The target, a phage tail protein from Pseudomonadota: MTRYHNIDLLLDNGFKQFKNTTVFSSGHVSLISPSVAKNNTGSYWFDVRKVNLNRLGEAPFILVRIVPDLFIFEPLASIDTLLAEEYMDNRPHSGDVWGIKMELDLVSMQAIVFNVKASNYELKLNIQSLVDIQAKLVTLG

The starting minibinder, 64 residues long: SIRNLTKEQKKKEDKSNALFSFLNHLAEDVSLKADEYKEQGLSIKKIAEKLLKYIIKEFKIFLQ

Backbone model:
């Protein structure tokens, strides 16, 4: 459900999906928008496939729709420390991926984000509203 | 903190996340392979047969 609504959000704002992947583009702007799962413990999960990074243009973005109304939206470079080669997991069928967990602090409106292979190292990223994201996508798309 | 999970909780969570990732990855790759087979000029029937074989193979690998 969230995946389908997220695809519609991007398509409605002038982005085109690269086949059935998480890669989207409009003109020279590109972004990756992975699907999110909620864990029973209340944390959230997404992955980034290395092969999809190779499908992005220069200075791409990442857009993560955590729940219908709450997002992370950043230059992909903002999470480069989570995508270090040593934190990559190679899976026989998926290839090279990074697994990312998130915990939401809705009081501060920040997501605590870390790679599963570097759980002692975290980033704090701003949680953005649907209204904020729509405004940004109109500008970029 | 989600980083303070017990060993059992982490293992269960990792398995669930691995399944989620596998299903997403398979959906992407099935779509990419379908496009590749269309470019080769294969019939719809042949494409379906090859995709089914691929899907079965990938599940066998994942379930080992």
């Amino acid at each position: 459900m969230t995946r389908y609504h997220n695809i519609d959000l991007l398509l409605d704002n002038g982005f085109k999906q690269f086949k059935n992947t998480t890669v989207f583009s409009s003109g020279h702007v590109s972004l990756i928008s992975p699907s999110v799962a909620k864990n029973n413990t209340g944390s959230y999960w997404f992955d980034v496939r290395k092969v999809n990074l190779n499908r992005l243009g220069e200075a791409p973005f990442i857009l993560v729709r955590i729940v219908p109304d709450l997002f992370i939206f950043e230059p992909l470079a903002s999470i480069d420390t989570l995508l270090a080669e040593e934190y990559m997991d190679n899976r026989p069928h998926s290839g090279d991926v990074w697994g990312i967990k998130m915990e939401l602090d809705l009081v501060s409106m920040q997501a605590i984000v870390f790679n599963v292979k570097a759980s002692n190292y975290e980033l704090k990223l701003n949680i953005q509203s649907l209204v904020d994201i729509q405004a940004k996508l109109v500008t970029l798309g | 903190s989600i980083r303070n999970l017990t060993k059992e909780q982490k293992k269960k969570e990792d398995k669930s996340n691995a399944l989620f990732s596998f299903l997403n990855h398979l959906a992407e790759d099935v779509s990419l392979k379908a496009d590749e087979y269309k470019e080769q000029g294969l019939s719809i029937k042949k494409i379906a047969e090859k995709l089914l074989k691929y899907i079965i193979k990938e599940f066998k690998i994942f379930l080992q």

The site spans target strands bearing Trp45, Asp47, Arg49, Lys101 and Phe114, and loops bearing Lys19, Arg91 and His93. The binder lays its first helix across this surface, with further contacts from its opening loop and second helix.

All structures here are computed, as is every verdict on whether binding rises, falls or holds; nothing is measured. Each trial mutates the parent, the best binder design so far.

Does aspartate 29 to alanine favour binding or disfavour it? Disfavours it, by prediction. Asp29, on the first helix, forms a salt bridge with target Arg49. Alanine cannot pair with that charge, which may explain why the variant has no reliable placement.

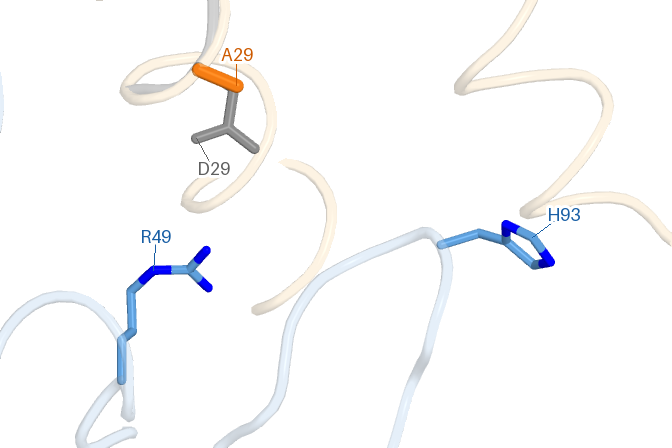
Aspartate 29 to alanine near target Arg49 and His93, with the old side chain gray, the new one orange and target residues blue. Here and below, any dashes link polar atoms that lie close in one sampled model; only those that persist from model to model count as bonds in the text.

Do glutamate 13 to alanine and phenylalanine 22 to alanine make a better or a worse binder? A far worse one is predicted. Binder Glu13 pairs with target Lys101 and hydrogen-bonds to Thr41, while binder Phe22 rests against target His93. Trimming both first-helix side chains removes a charge and a ring together, so their costs cannot be separated.

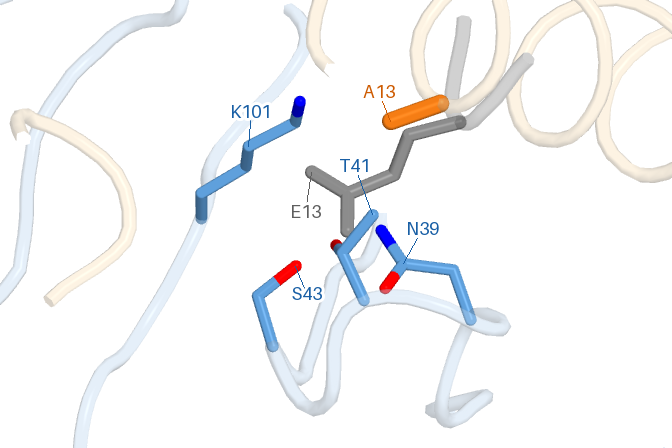
Glutamate 13 to alanine, with target Asn39, Thr41, Ser43 and Lys101.

Do glutamate 13 to tyrosine and glutamate 58 to leucine weaken or strengthen binding? They greatly weaken predicted binding. Tyrosine lacks the charge that pairs with target Lys101, and leucine removes a polar second-helix group beside target His93. Either could matter, and no dependable complex emerges.

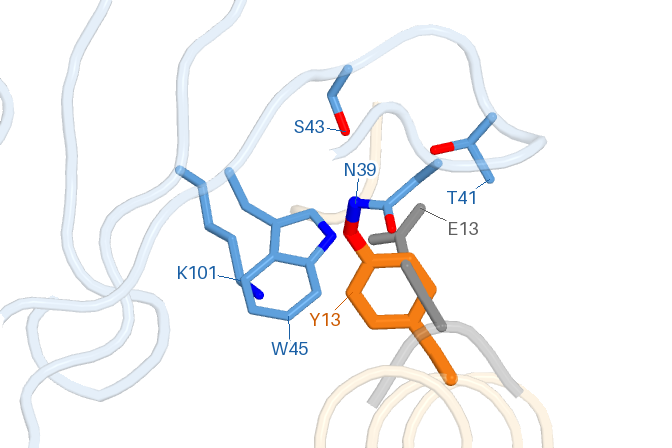
Glutamate 13 to tyrosine, with target Asn39, Thr41, Trp45 and Lys101.

Is binding impaired by glutamate 39 to lysine with glutamate 58 to glutamine? Not at all; it is predicted to improve. Binder Gln58 stays against target His93 and adds a hydrogen bond through its amide. Binder position 39 has no consistent contact before or after, making Gln58 the likelier contributor, though neither is tested alone. Both mutations enter the parent.

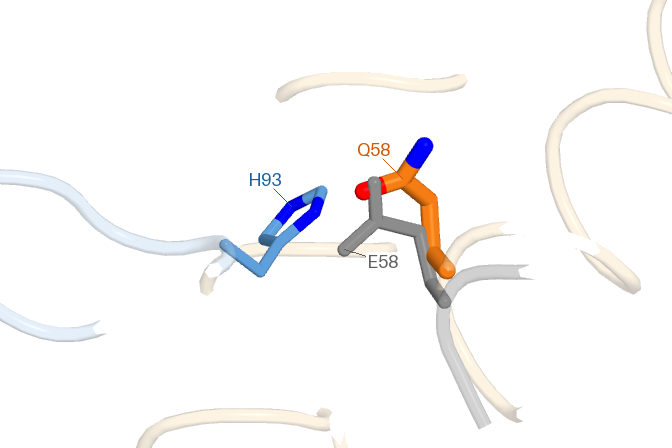
Glutamate 58 to glutamine, with target His93.

Is the variant with serine 1 to aspartate, glutamate 28 to glutamine and leucine 32 to phenylalanine a poorer binder than the parent? Yes, as modelled. Binder Asp1 brings a like charge near target Glu103. Neutral Gln28 keeps its hydrogen bond to target Asn52 but loses the Arg49 salt bridge and the bond to Thr22's backbone. The binder's larger Phe32 newly reaches target Thr21 and Arg55, apparently without compensating.

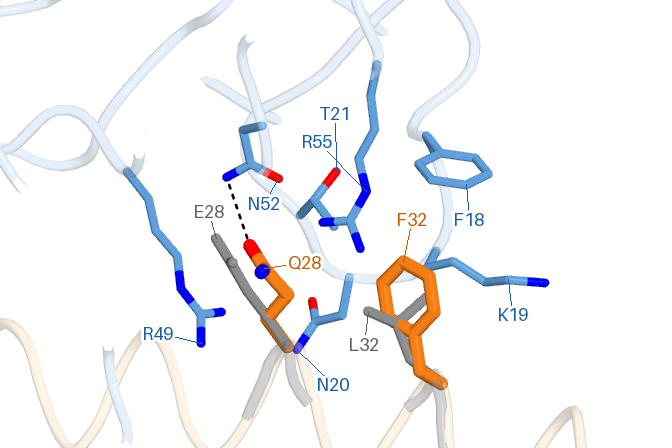
Glutamate 28 to glutamine and leucine 32 to phenylalanine, with target Lys19, Thr21, Arg49, Asn52 and Arg55.

Is glutamate 13 to tyrosine alone affinity-enhancing, affinity-reducing or affinity-neutral? Strongly affinity-reducing, by computation. The ring lies against target Asn39 and Lys101, but the Lys101 salt bridge and Thr41 hydrogen bond disappear. Packing seems a poor substitute for the carboxylate, and this mutation could suffice to explain the third trial.

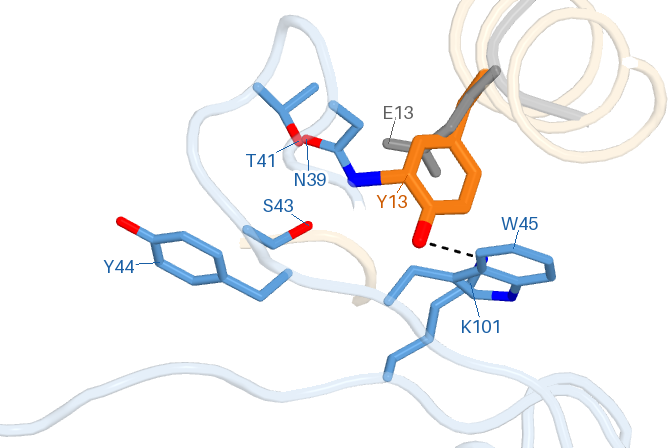
Glutamate 13 to tyrosine, with target Asn39, Thr41, Tyr44 and Lys101.

Does alanine 27 to proline favour binding or disfavour it? The prediction heavily disfavours it. Binder Ala27 only grazes target Asn20; Pro27 makes no lasting contact, and the binder sits differently. Proline lacks the backbone amide hydrogen that helices rely on, so it probably distorts the first helix.

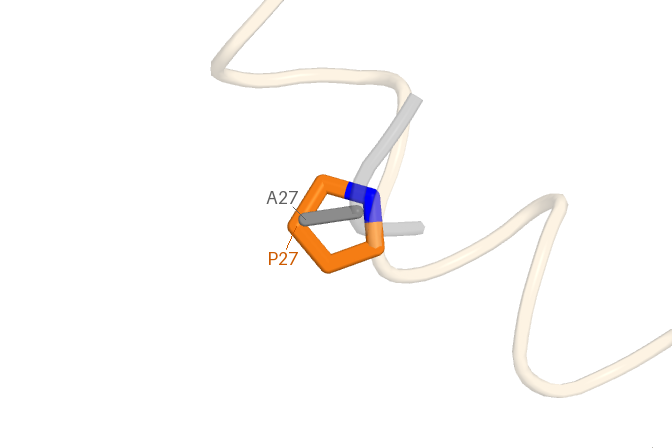
Alanine 27 to proline, with the old binder laid onto the new pose and no target residue near enough to draw.

Would glutamate 28 to lysine with leucine 32 to phenylalanine give a better or a worse binder? A much worse one is expected. Lysine puts a positive charge where the binder pairs with target Arg49, while phenylalanine adds bulk beside target Phe18 and Lys19. Repulsion is plausible, but there is no trustworthy structure to confirm it.

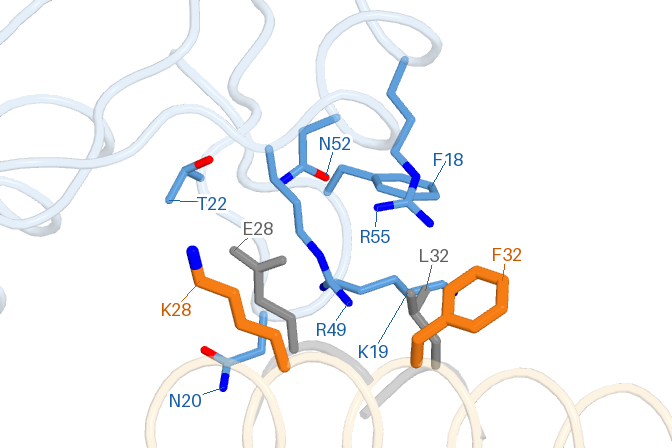
Glutamate 28 to lysine and leucine 32 to phenylalanine, overlaid on the parent's pose, with target Phe18, Lys19 and Arg49.

Do arginine 3 to asparagine, lysine 12 to leucine and aspartate 35 to asparagine weaken or strengthen binding? They sharply weaken computed binding. In the opening loop, Asn3 loses arginine's contacts with target Phe114, Ser119 and Glu122, and neighbouring Ile2 leaves target Ser43 and Phe114. Binder Asn35 gives up the salt bridge to target Lys19, while position 12 stays peripheral. Loosening at both ends of the interface may be responsible.

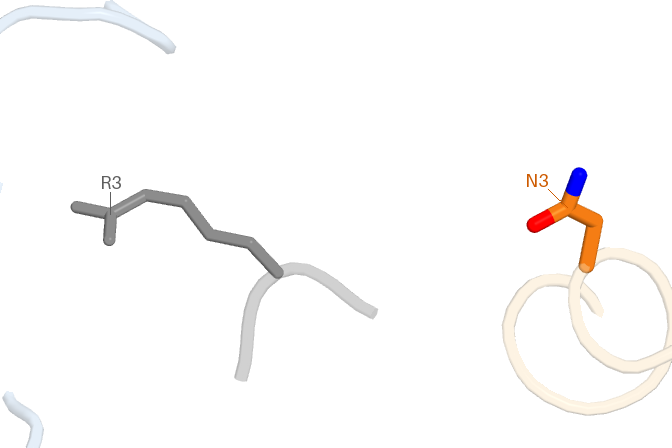
Arginine 3 to asparagine, with the old binder laid onto the new pose and no target residue within drawing range.

Is binding impaired by arginine 3 to lysine with phenylalanine 22 to isoleucine? Yes, severely, in the prediction. Lysine keeps the charge but lacks arginine's broad hydrogen-bonding group near target Ser119 and Glu122. Isoleucine stays hydrophobic but offers target His93 no ring. Shape may matter at either position, though the variant's placement is uncertain.

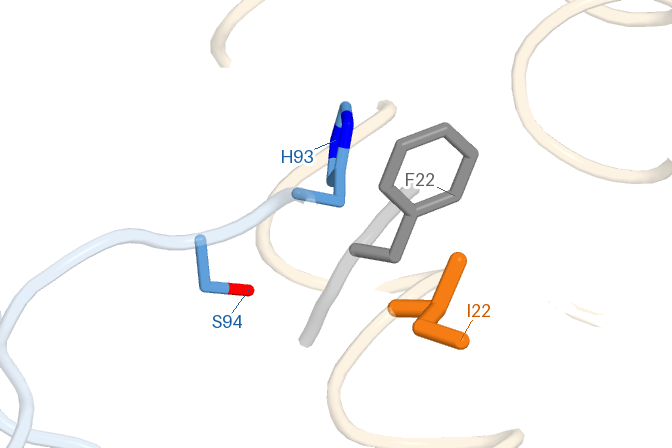
Phenylalanine 22 to isoleucine, with target His93 and Ser94.

Is the variant with lysine 12 to arginine, asparagine 24 to tyrosine and alanine 27 to glycine a poorer binder than the parent? Yes, far poorer as modelled. All three original residues merely brush the target, so their contacts do not explain this. Glycine might destabilise the helix, or tyrosine might crowd the interface.

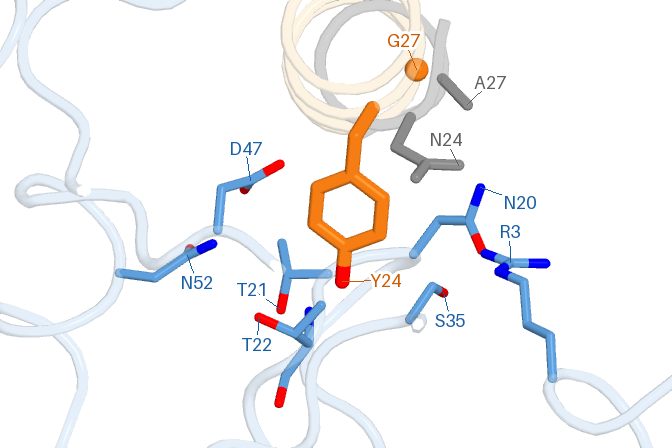
Asparagine 24 to tyrosine and alanine 27 to glycine, overlaid on the parent's pose, with target Asn20, Ser35 and Asp47.

Are serine 1 to arginine, glutamate 13 to lysine and serine 21 to glutamate together affinity-enhancing, affinity-reducing or affinity-neutral? Markedly affinity-reducing, by prediction. Binder Ser21 fits against target Trp45 and hydrogen-bonds to Asp47 and Arg91. Glutamate there could repel Asp47, just as binder Lys13 could repel target Lys101. Without a settled pose, the effect of binder Arg1 near target Glu103 is unclear.

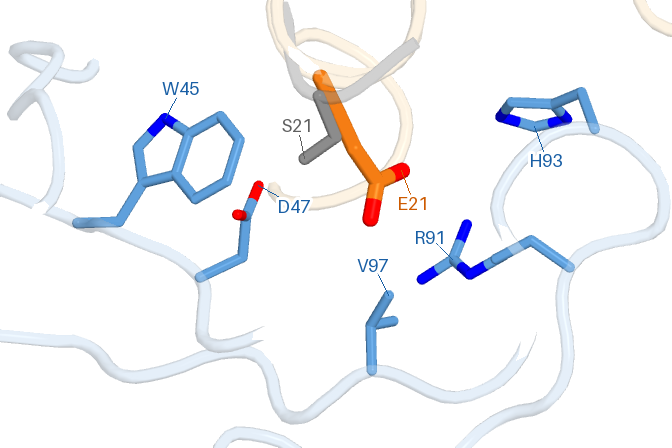
Serine 21 to glutamate, with target Trp45, Asp47 and Arg91.

Do glutamate 28 to lysine and tyrosine 54 to tryptophan favour binding or disfavour it? They are computed to disfavour it strongly. Tyr54, on the second helix, hardly meets target His93. The charge reversal facing target Arg49 is again the likelier cause, although tryptophan's bulk may contribute.

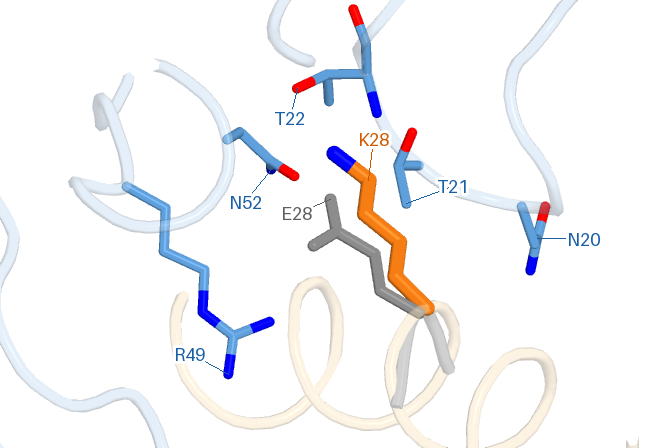
Glutamate 28 to lysine, overlaid on the parent's pose, with target Thr21, Thr22, Arg49 and Asn52.

Do arginine 3 to tyrosine, asparagine 17 to aspartate and glutamate 28 to lysine make a better or a worse binder? A far worse one, by prediction, with no convincing placement. They remove the salt-bridge partners of target Glu122 and Arg49 and put a charge where binder Asn17 lies against target Trp45. Every Lys28 variant fares badly, but none isolates that mutation.

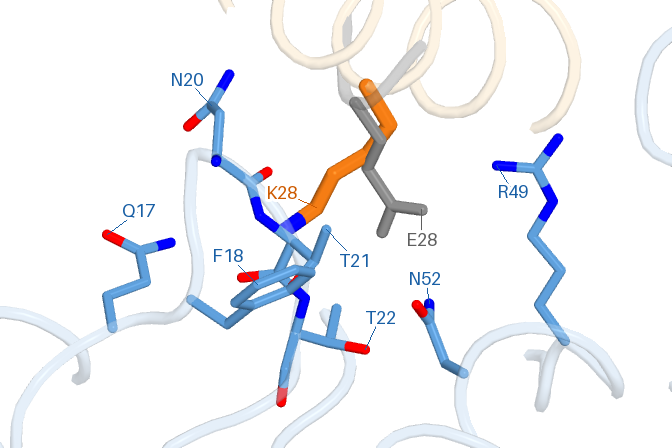
Glutamate 28 to lysine, overlaid on the parent's pose, with target Gln17, Phe18, Arg49 and Asn52.

Do isoleucine 2 to valine, phenylalanine 20 to lysine and histidine 25 to tyrosine weaken or strengthen binding? Modelled binding weakens greatly. Binder Phe20 covers target Ser35, Val36, Ala37 and Trp45, a largely nonpolar patch probably unsuited to lysine. Binder His25 hydrogen-bonds to target Asp47 and Ser94, which the longer tyrosine may overshoot. Valine shortens the side chain against target Phe114. The three effects remain entangled.

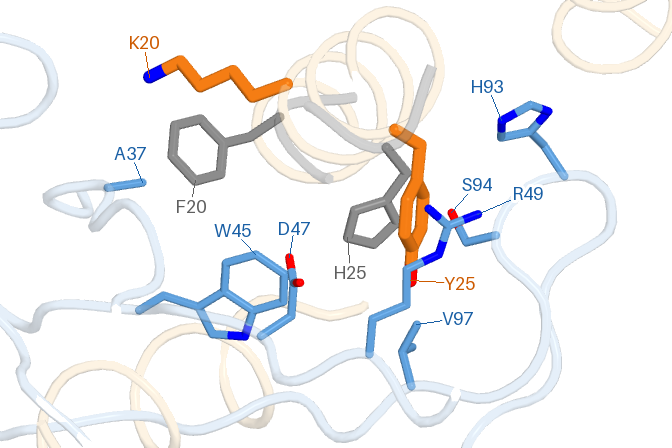
Histidine 25 to tyrosine and phenylalanine 20 to lysine, overlaid on the parent's pose, with target Ala37, Trp45, Asp47 and Ser94.

Is binding impaired by alanine 18 to tyrosine? No, predicted binding is enhanced. On the first helix, Ala18 scarcely reaches target Arg91, whereas Tyr18 lies against it, plausibly filling unused space with a ring suited to arginine's flat, charged end. Binder Asp14 also gains a salt bridge to target Lys101, although binder Leu32 leaves target Phe18. Tyr18 joins the parent.

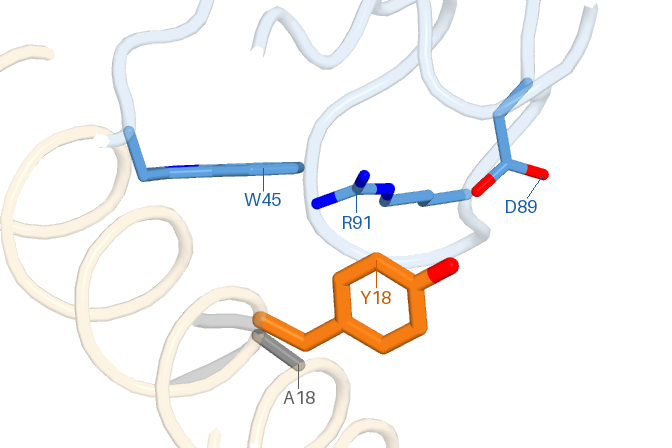
Alanine 18 to tyrosine, with target Trp45, Asp89 and Arg91.

Is the variant with phenylalanine 22 to serine and isoleucine 61 to tryptophan a poorer binder than the parent? Yes, it is expected to be much poorer. Small Ser22 only skims target His93, while second-helix Trp61 keeps contact with His93 but loses target Pro92. Binder Phe20 also parts from target Ser35, Val36 and Trp45, suggesting a disturbance that spreads across the interface.

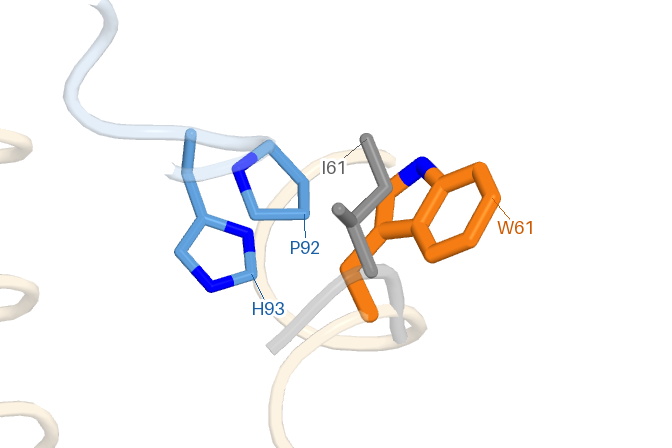
Isoleucine 61 to tryptophan, with target Pro92 and His93.

Are isoleucine 2 to valine, lysine 11 to glutamate and phenylalanine 62 to glutamate together affinity-enhancing, affinity-reducing or affinity-neutral? Affinity-enhancing, as computed. On the second helix, Glu62 trades ring packing against target His93 for a hydrogen bond to its backbone and a salt bridge with target Arg91. Binder Val2 still meets target Ser43 and Phe114, and its backbone bonds to Glu103. Position 11 stays without regular contact. The new polar links plausibly help, though no mutation is isolated, and all three are kept.

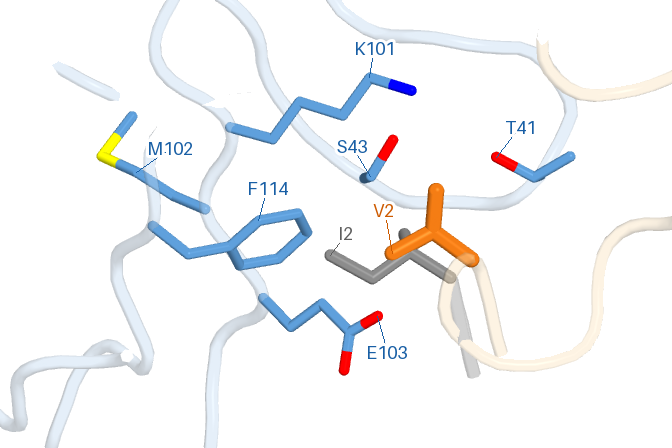
Isoleucine 2 to valine, with target Ser43, Glu103 and Phe114.

The best design overall, predicted to bind far better than the start, carries Val2, Glu11, Tyr18, Lys39, Gln58 and Glu62: SVRNLTKEQKEKEDKSNYLFSFLNHLAEDVSLKADEYKKQGLSIKKIAEKLLKYIIKQFKIELQ

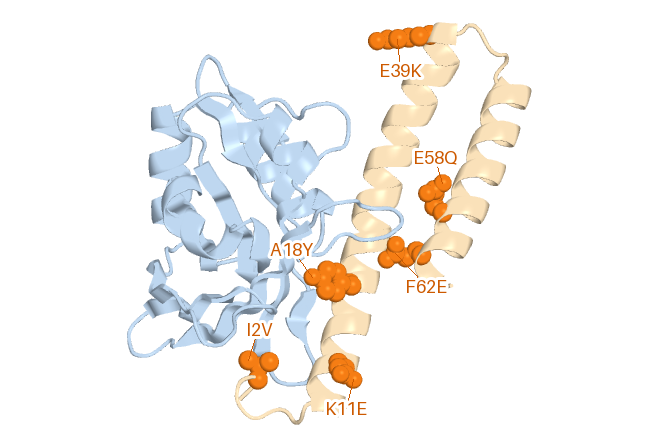
The final complex, with the target pale blue, the binder pale orange and side chains that differ from the start as orange spheres.

The predictions favour a first helix whose acidic residues meet the target's positive charges: binder Glu13 at target Lys101, and binder Glu28 and Asp29 at target Arg49. Between them they favour aromatic rings, with Tyr18 against target Arg91 and, judging from combined mutations, Phe20 against target Trp45 and Phe22 against target His93. Small, polar Ser21 and hydrogen-bonding His25 appear to suit target Asp47.

At the edges, the favoured design places Val2 and Arg3 by target Phe114 and Glu122, Asp35 by target Lys19, and polar Gln58 and Glu62 along the target's His93 loop. The predictions argue against neutralising or reversing the paired charges, stripping away the central rings, and putting proline within the binding helix.